Engineer: How does a nanobody grip a site where acidic and basic side chains sit side by side, among hydrophobic patches and exposed loops? The target is a bacterial CENP-V/GFA domain-containing protein.

Target sequence: MTLEGGCYCGTVRYAAGGTPGLKAECHCRECQYITGGGPNYFMMMPVAEFSYTRGAPARFTRDDIPNPVTREFCPKCGTHLATRIPGLPTLVLKVGGLDDPAQYGKPGTAIYLCDAQPFHMVPDGIVRFETVPGA

Starting nanobody: QVQLVESGGGVVQPGRSLRLSCAASGFRSRFSIMGWYRQAPGKQRELVASIRTENGKTNYADSVKGRFTISRDNSKNTMYLQMNSLKPEDTAVYYCAKIDPELLIIWDYWGQGTQVTVSS

Analyst: Every verdict on binding comes from a predicted interface score, and the structures too are computed, not measured. Numbering is sequential along each chain, without an antibody scheme. Each candidate is compared with the template, the best nanobody so far.

Engineer: What do Ser32→Tyr and Tyr109→His do?

Analyst: They come out far behind in the prediction. Binder Ser32 only grazes target Glu30, while Tyr109 rests on target Pro66. The candidate has no reliable placement, so its contacts cannot explain the drop.

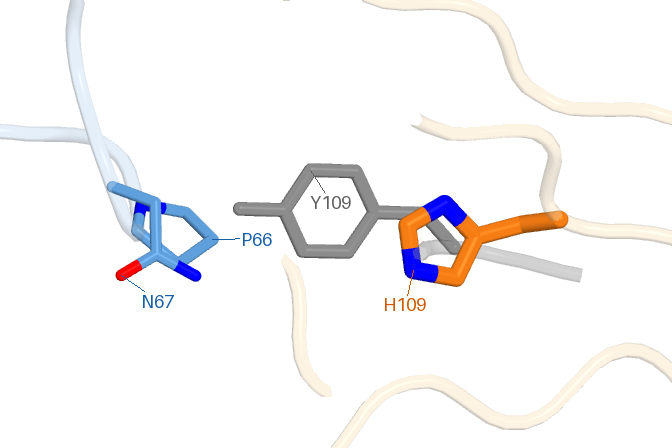
Tyr109→His near target Pro66 and Asn67, with the old side chain gray, the new one orange and target residues blue. The close-ups each come from a single predicted structure, whose polar contacts are dashed; the text counts only contacts that most of the models share.

Engineer: And Glu102→Asp with Leu104→Tyr, in CDR3?

Analyst: This candidate is superior by the score and becomes the template. The shorter Asp102 keeps the salt bridges to target Arg62 and Arg71 and adds a backbone-to-backbone hydrogen bond with Val69, despite lying near the like-charged Glu30. Binder Tyr104 reaches target Leu88 as well as Ile85. Either mutation could supply the gain.

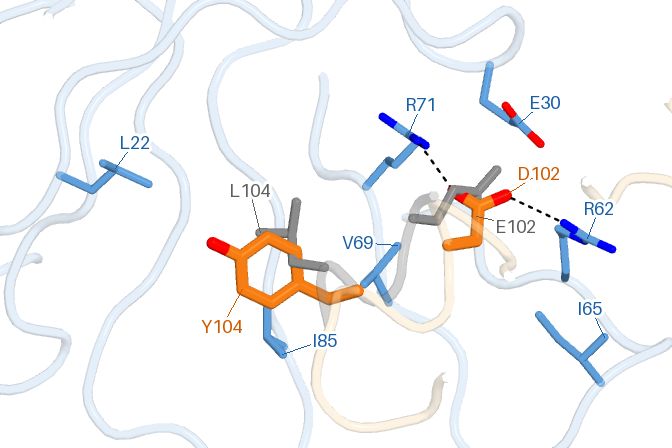
Glu102→Asp and Leu104→Tyr with target Glu30, Arg62, Val69, Arg71 and Ile85.

Engineer: What about Ser29→Asn and Trp107→Ile?

Analyst: They come out far ahead, and both carry forward. In CDR1, Asn29 settles against target Asp64 and Ile65, which serine only brushes. Binder Ile107 meets target Val132, whereas tryptophan has no stable partner. This packing plausibly outweighs contacts lost by binder Phe27 and Arg30.

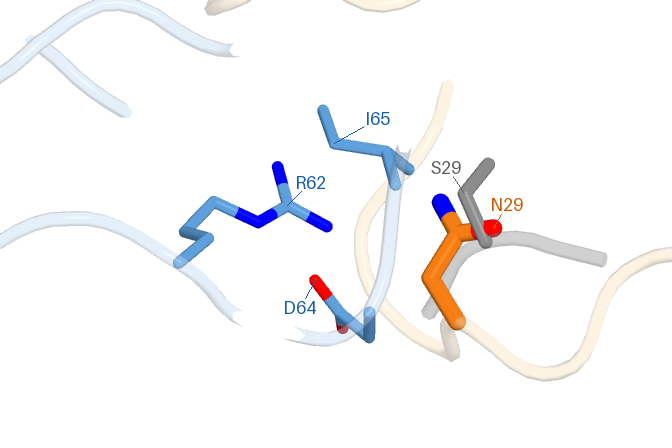
Ser29→Asn beside target Arg62, Asp64 and Ile65.

Engineer: How do Asn59→Gln and Asp102→Thr fare?

Analyst: By the score, they are far inferior. Binder Asn59 hydrogen-bonds to target Glu130, and threonine lacks the charge that pairs Asp102 with the target's arginines. Both interactions may suffer, but the new arrangement is uncertain.

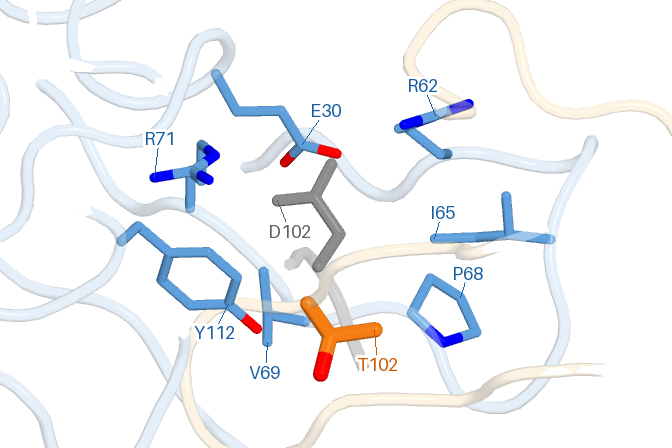
Asp102→Thr among target Glu30, Arg62, Val69 and Arg71.

Engineer: Asp100→Gly with Ile105→Val?

Analyst: That pair falls far behind, with no dependable pose. In the template, these residues touch target Ile65 and Val132, respectively. Smaller side chains may lose that packing, and glycine may loosen CDR3.

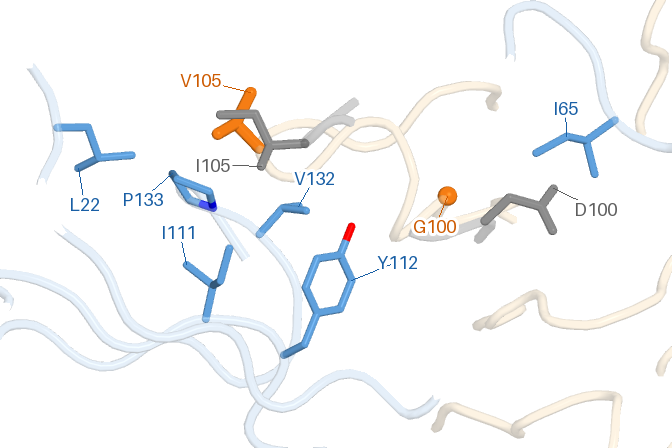
Asp100→Gly and Ile105→Val with target Ile65, Tyr112 and Val132.

Engineer: What happens with Ile99→Leu and Ile105→Leu?

Analyst: The prediction is about level, so the template stays. Binder position 99 trades target Tyr112 for Thr131, and 105 keeps Val132. Hydrophobic side chains of equal size seem tolerated.

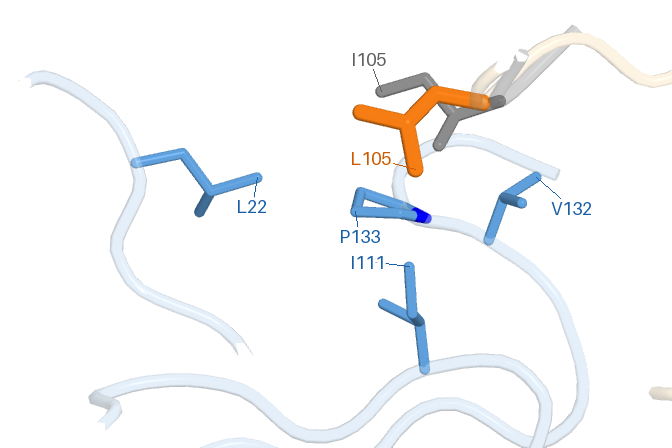
Ile105→Leu near target Leu22, Ile111, Val132 and Pro133.

Engineer: And Phe31→Asp with Ile99→Pro?

Analyst: The candidate is far inferior by the score and cannot be placed with confidence. Binder Phe31 and Ile99 normally lie against target Tyr33 and Tyr112. Aspartate gives up an aromatic surface, and proline may distort the base of CDR3.

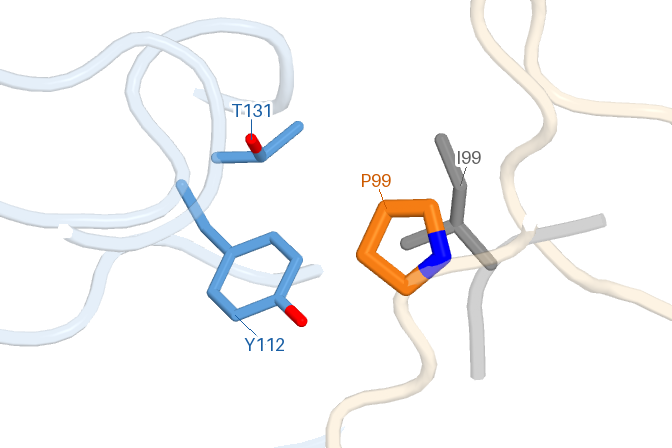
Ile99→Pro beside target Tyr112 and Thr131.

Engineer: What of Arg52→Phe and Ile105→Val?

Analyst: They come out far behind. In CDR2, Arg52 forms salt bridges with target Glu30 and Asp115, which phenylalanine cannot do, and valine may reach target Val132 less well. Without a trustworthy pose, this remains inference.

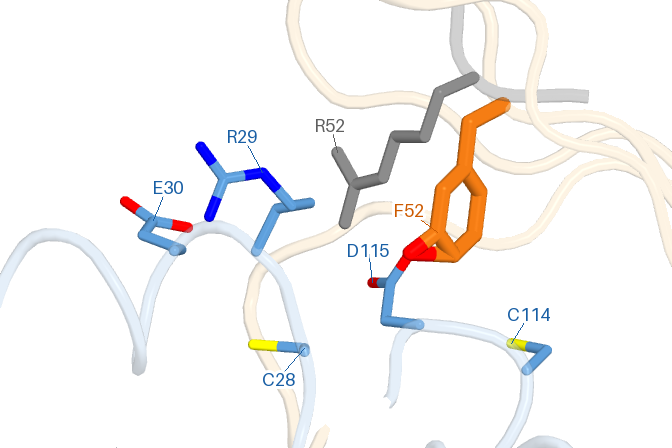
Arg52→Phe near target Arg29, Glu30 and Asp115.

Engineer: Ile33→Glu together with Pro101→Trp?

Analyst: Far inferior by the score, and no clear binding mode emerges. Both original residues touch target Tyr112, and the proline also fits against target Cys28 and Glu30. A charge and a bulky ring may be hard to accommodate there.

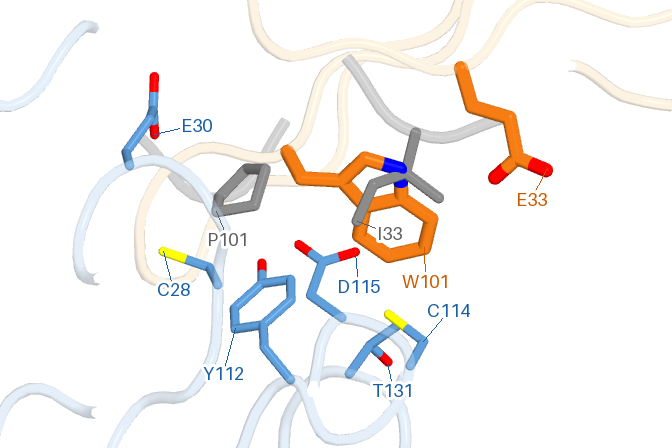
Ile33→Glu and Pro101→Trp with target Cys28, Glu30 and Tyr112.

Engineer: How about Arg52→Tyr and Glu54→Leu?

Analyst: The prediction puts them far behind, with the placement unresolved. Binder Glu54 has no lasting target contact, so losing the Arg52 salt bridges is the likelier cause.

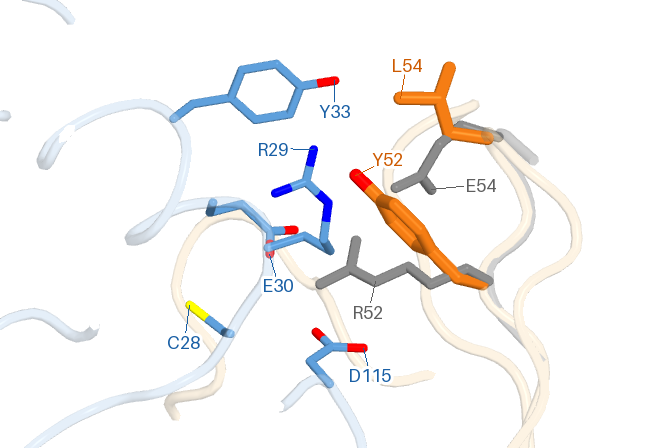
Arg52→Tyr and Glu54→Leu, laid onto the template's pose, near target Arg29, Glu30 and Asp115.

Engineer: What do Asn29→His and Leu103→Phe give?

Analyst: A far inferior candidate by the score. Binder His29 only skims target Asp64, and Phe103 sits on target Pro66 and Asn67. Both positions let go of target Ile65, which may be the costly part.

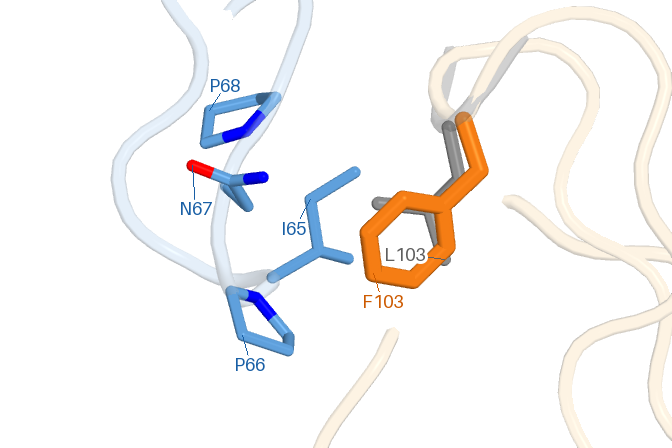
Leu103→Phe along target Ile65, Pro66, Asn67 and Pro68.

Engineer: And Arg52→Tyr with Asp102→Trp?

Analyst: These come out far behind, without a credible pose. Neutral rings replace the binder's charged partners for target Glu30, Asp115, Arg62 and Arg71, presumably undoing the charge match on both patches.

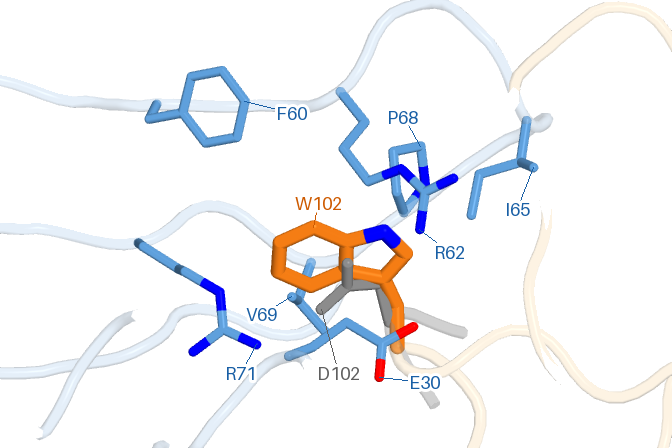
Asp102→Trp, laid onto the template's pose, near target Glu30, Arg62 and Arg71.

Engineer: Ser50→Thr and Leu103→Lys?

Analyst: They come out ahead and join the template. Where leucine leans on target Ile65, Lys103 hydrogen-bonds to the backbone of target Pro66 and Asn67; its flexible amine suits exposed carbonyls. Binder Thr50 makes only glancing contact, but Tyr104 gains target Phe42 and other packing grows, so the credit cannot be assigned.

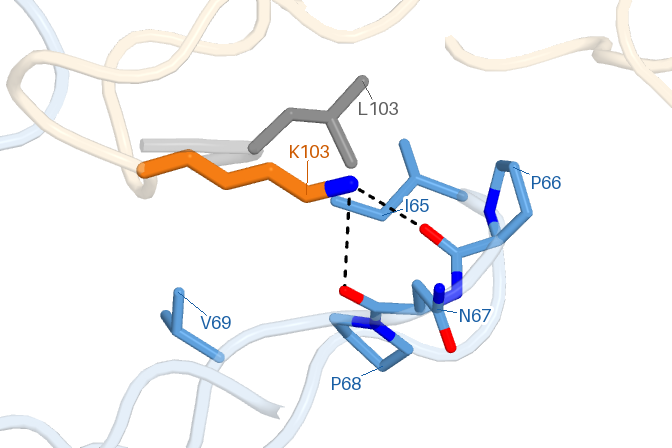
Leu103→Lys beside target Ile65, Pro66, Asn67 and Val69.

Engineer: What about Arg28→Lys with Asp100→Tyr?

Analyst: The pair is superior by the score, giving a new template. Binder Lys28 sits more fully against target Asp64, and Tyr100 covers target Pro66 as well as Ile65, though binder Asn29 leaves Ile65. A ring probably suits that nonpolar stretch better than a carboxylate.

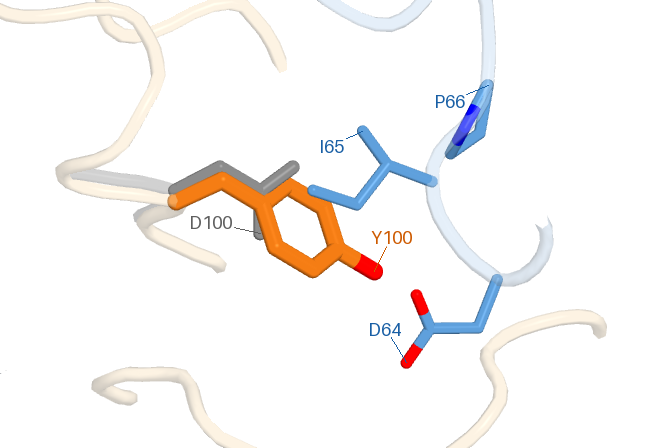
Asp100→Tyr beside target Asp64, Ile65 and Pro66.

Engineer: How do Arg52→Tyr and Tyr104→Leu compare?

Analyst: They land far behind in the prediction. Binder Tyr52 retains target Arg29 but loses the salt bridges. In this template, Tyr104 nestles among target Cys31, Phe42, Thr83 and Val92 and hydrogen-bonds to Asn40. Leucine keeps a backbone bond to target Tyr112 and touches Phe42, Met44 and Ile85, but lacks the Asn40 bond. Both losses may matter.

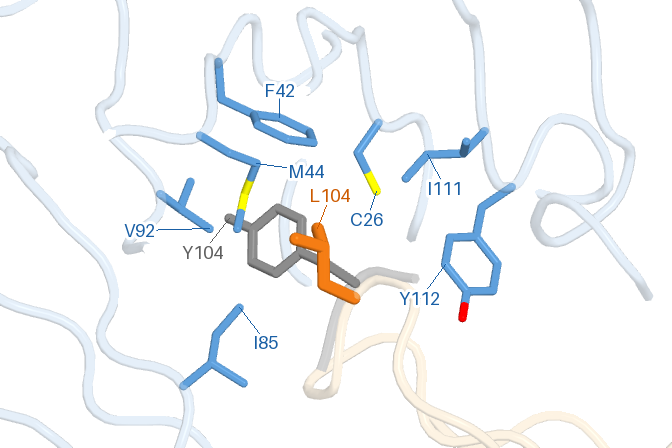
Tyr104→Leu among target Phe42, Met44, Ile85, Val92 and Tyr112.

Engineer: Tyr100→Trp with Pro101→Thr?

Analyst: That candidate is inferior by the score. Binder Trp100 keeps the same partners, while Thr101 hydrogen-bonds to target Glu30. Meanwhile binder Arg52 loses its bridge to that glutamate and Ile33 leaves target Tyr112, suggesting that the neighbours are disturbed.

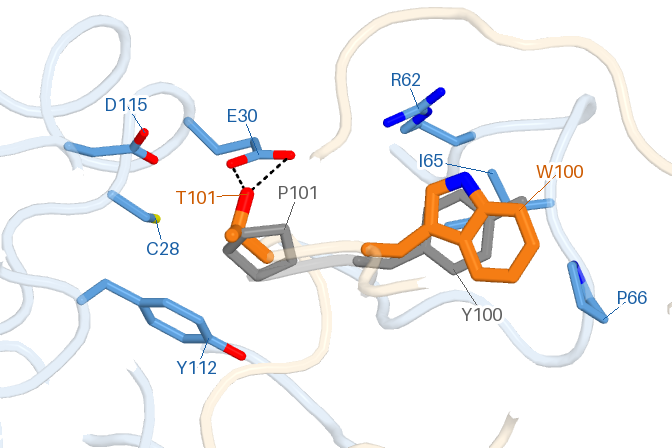
Tyr100→Trp and Pro101→Thr with target Glu30, Ile65, Pro66 and Tyr112.

Engineer: And Thr50→Ser with Arg52→Ala?

Analyst: They come out far behind. Binder position 50 stays marginal with either residue, but Ala52 has no consistent target contact, and binder Asn59 loses its hydrogen bond to target Glu130. Removing the arginine probably dominates.

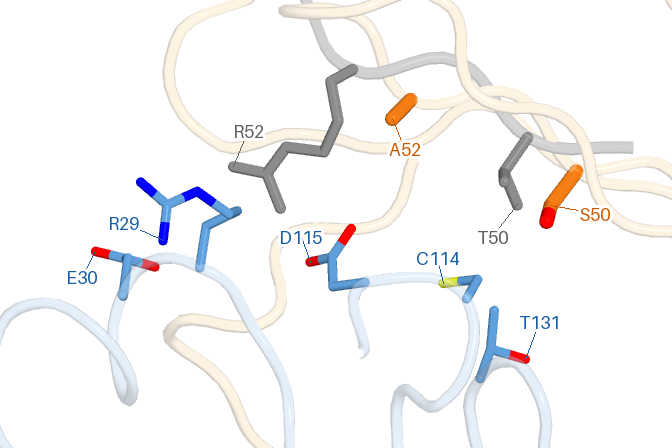
Thr50→Ser and Arg52→Ala near target Arg29, Glu30, Cys114 and Asp115.

Engineer: What do Pro101→Arg and Ile105→Val do?

Analyst: By the score, the result is far inferior. The nanobody shifts: Arg101 hydrogen-bonds to target Tyr112 but abandons Cys28 and Glu30, while binder Val105 moves from target Val132 to Val69 and Ile85. The long arginine may not fit the proline's space.

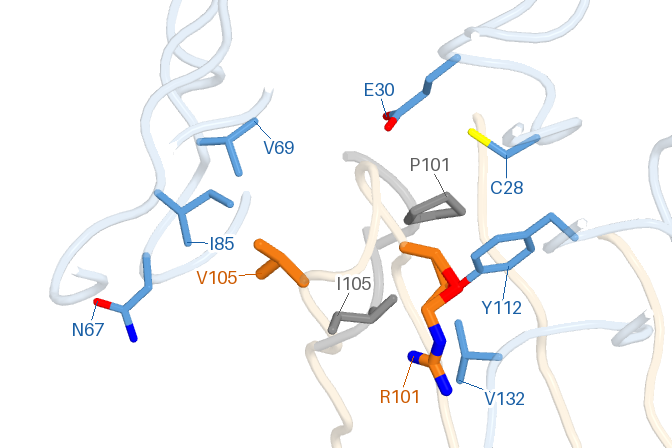
Pro101→Arg and Ile105→Val with target Cys28, Glu30, Val69, Tyr112 and Val132.

Engineer: Which design is best overall?

Analyst: The template carrying Arg28→Lys, Ser29→Asn, Ser50→Thr, Asp100→Tyr, Glu102→Asp, Leu103→Lys, Leu104→Tyr and Trp107→Ile. It comes out far ahead of the start, with a confidently predicted interface.

Its sequence: QVQLVESGGGVVQPGRSLRLSCAASGFKNRFSIMGWYRQAPGKQRELVATIRTENGKTNYADSVKGRFTISRDNSKNTMYLQMNSLKPEDTAVYYCAKIYPDKYIIIDYWGQGTQVTVSS

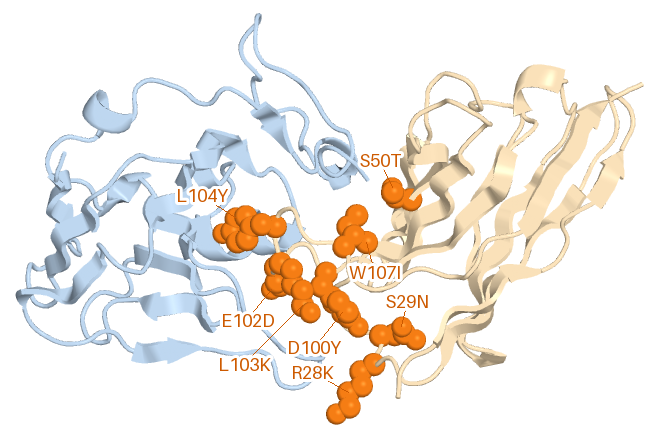
The final complex, with the target pale blue, the binder pale orange and side chains that differ from the start as orange spheres.

Engineer: So what does this target want from a binder?

Analyst: The predictions favor matched charges: binder Arg52 against target Glu30 and Asp115, and binder Asp102 against target Arg62 and Arg71. Around these, they favor a compact Pro101, a Tyr104 that both packs and hydrogen-bonds, and aliphatic residues at 33, 99, 105 and 107 facing target Tyr112 and Val132. Along the target loop from Asp64 to Asn67, binder Lys28 and Tyr100 supply packing and Lys103 bonds to the backbone. Binder Phe31 and Asn59, with framework Tyr37 and Leu47, extend the modelled interface.

The predictions disfavor removing either central charge, replacing Pro101, putting acids at 31 or 33, or shrinking Ile105. Because the mutations come in pairs, each preference is an inference, best supported at Arg52, where every candidate that replaces it falls far behind.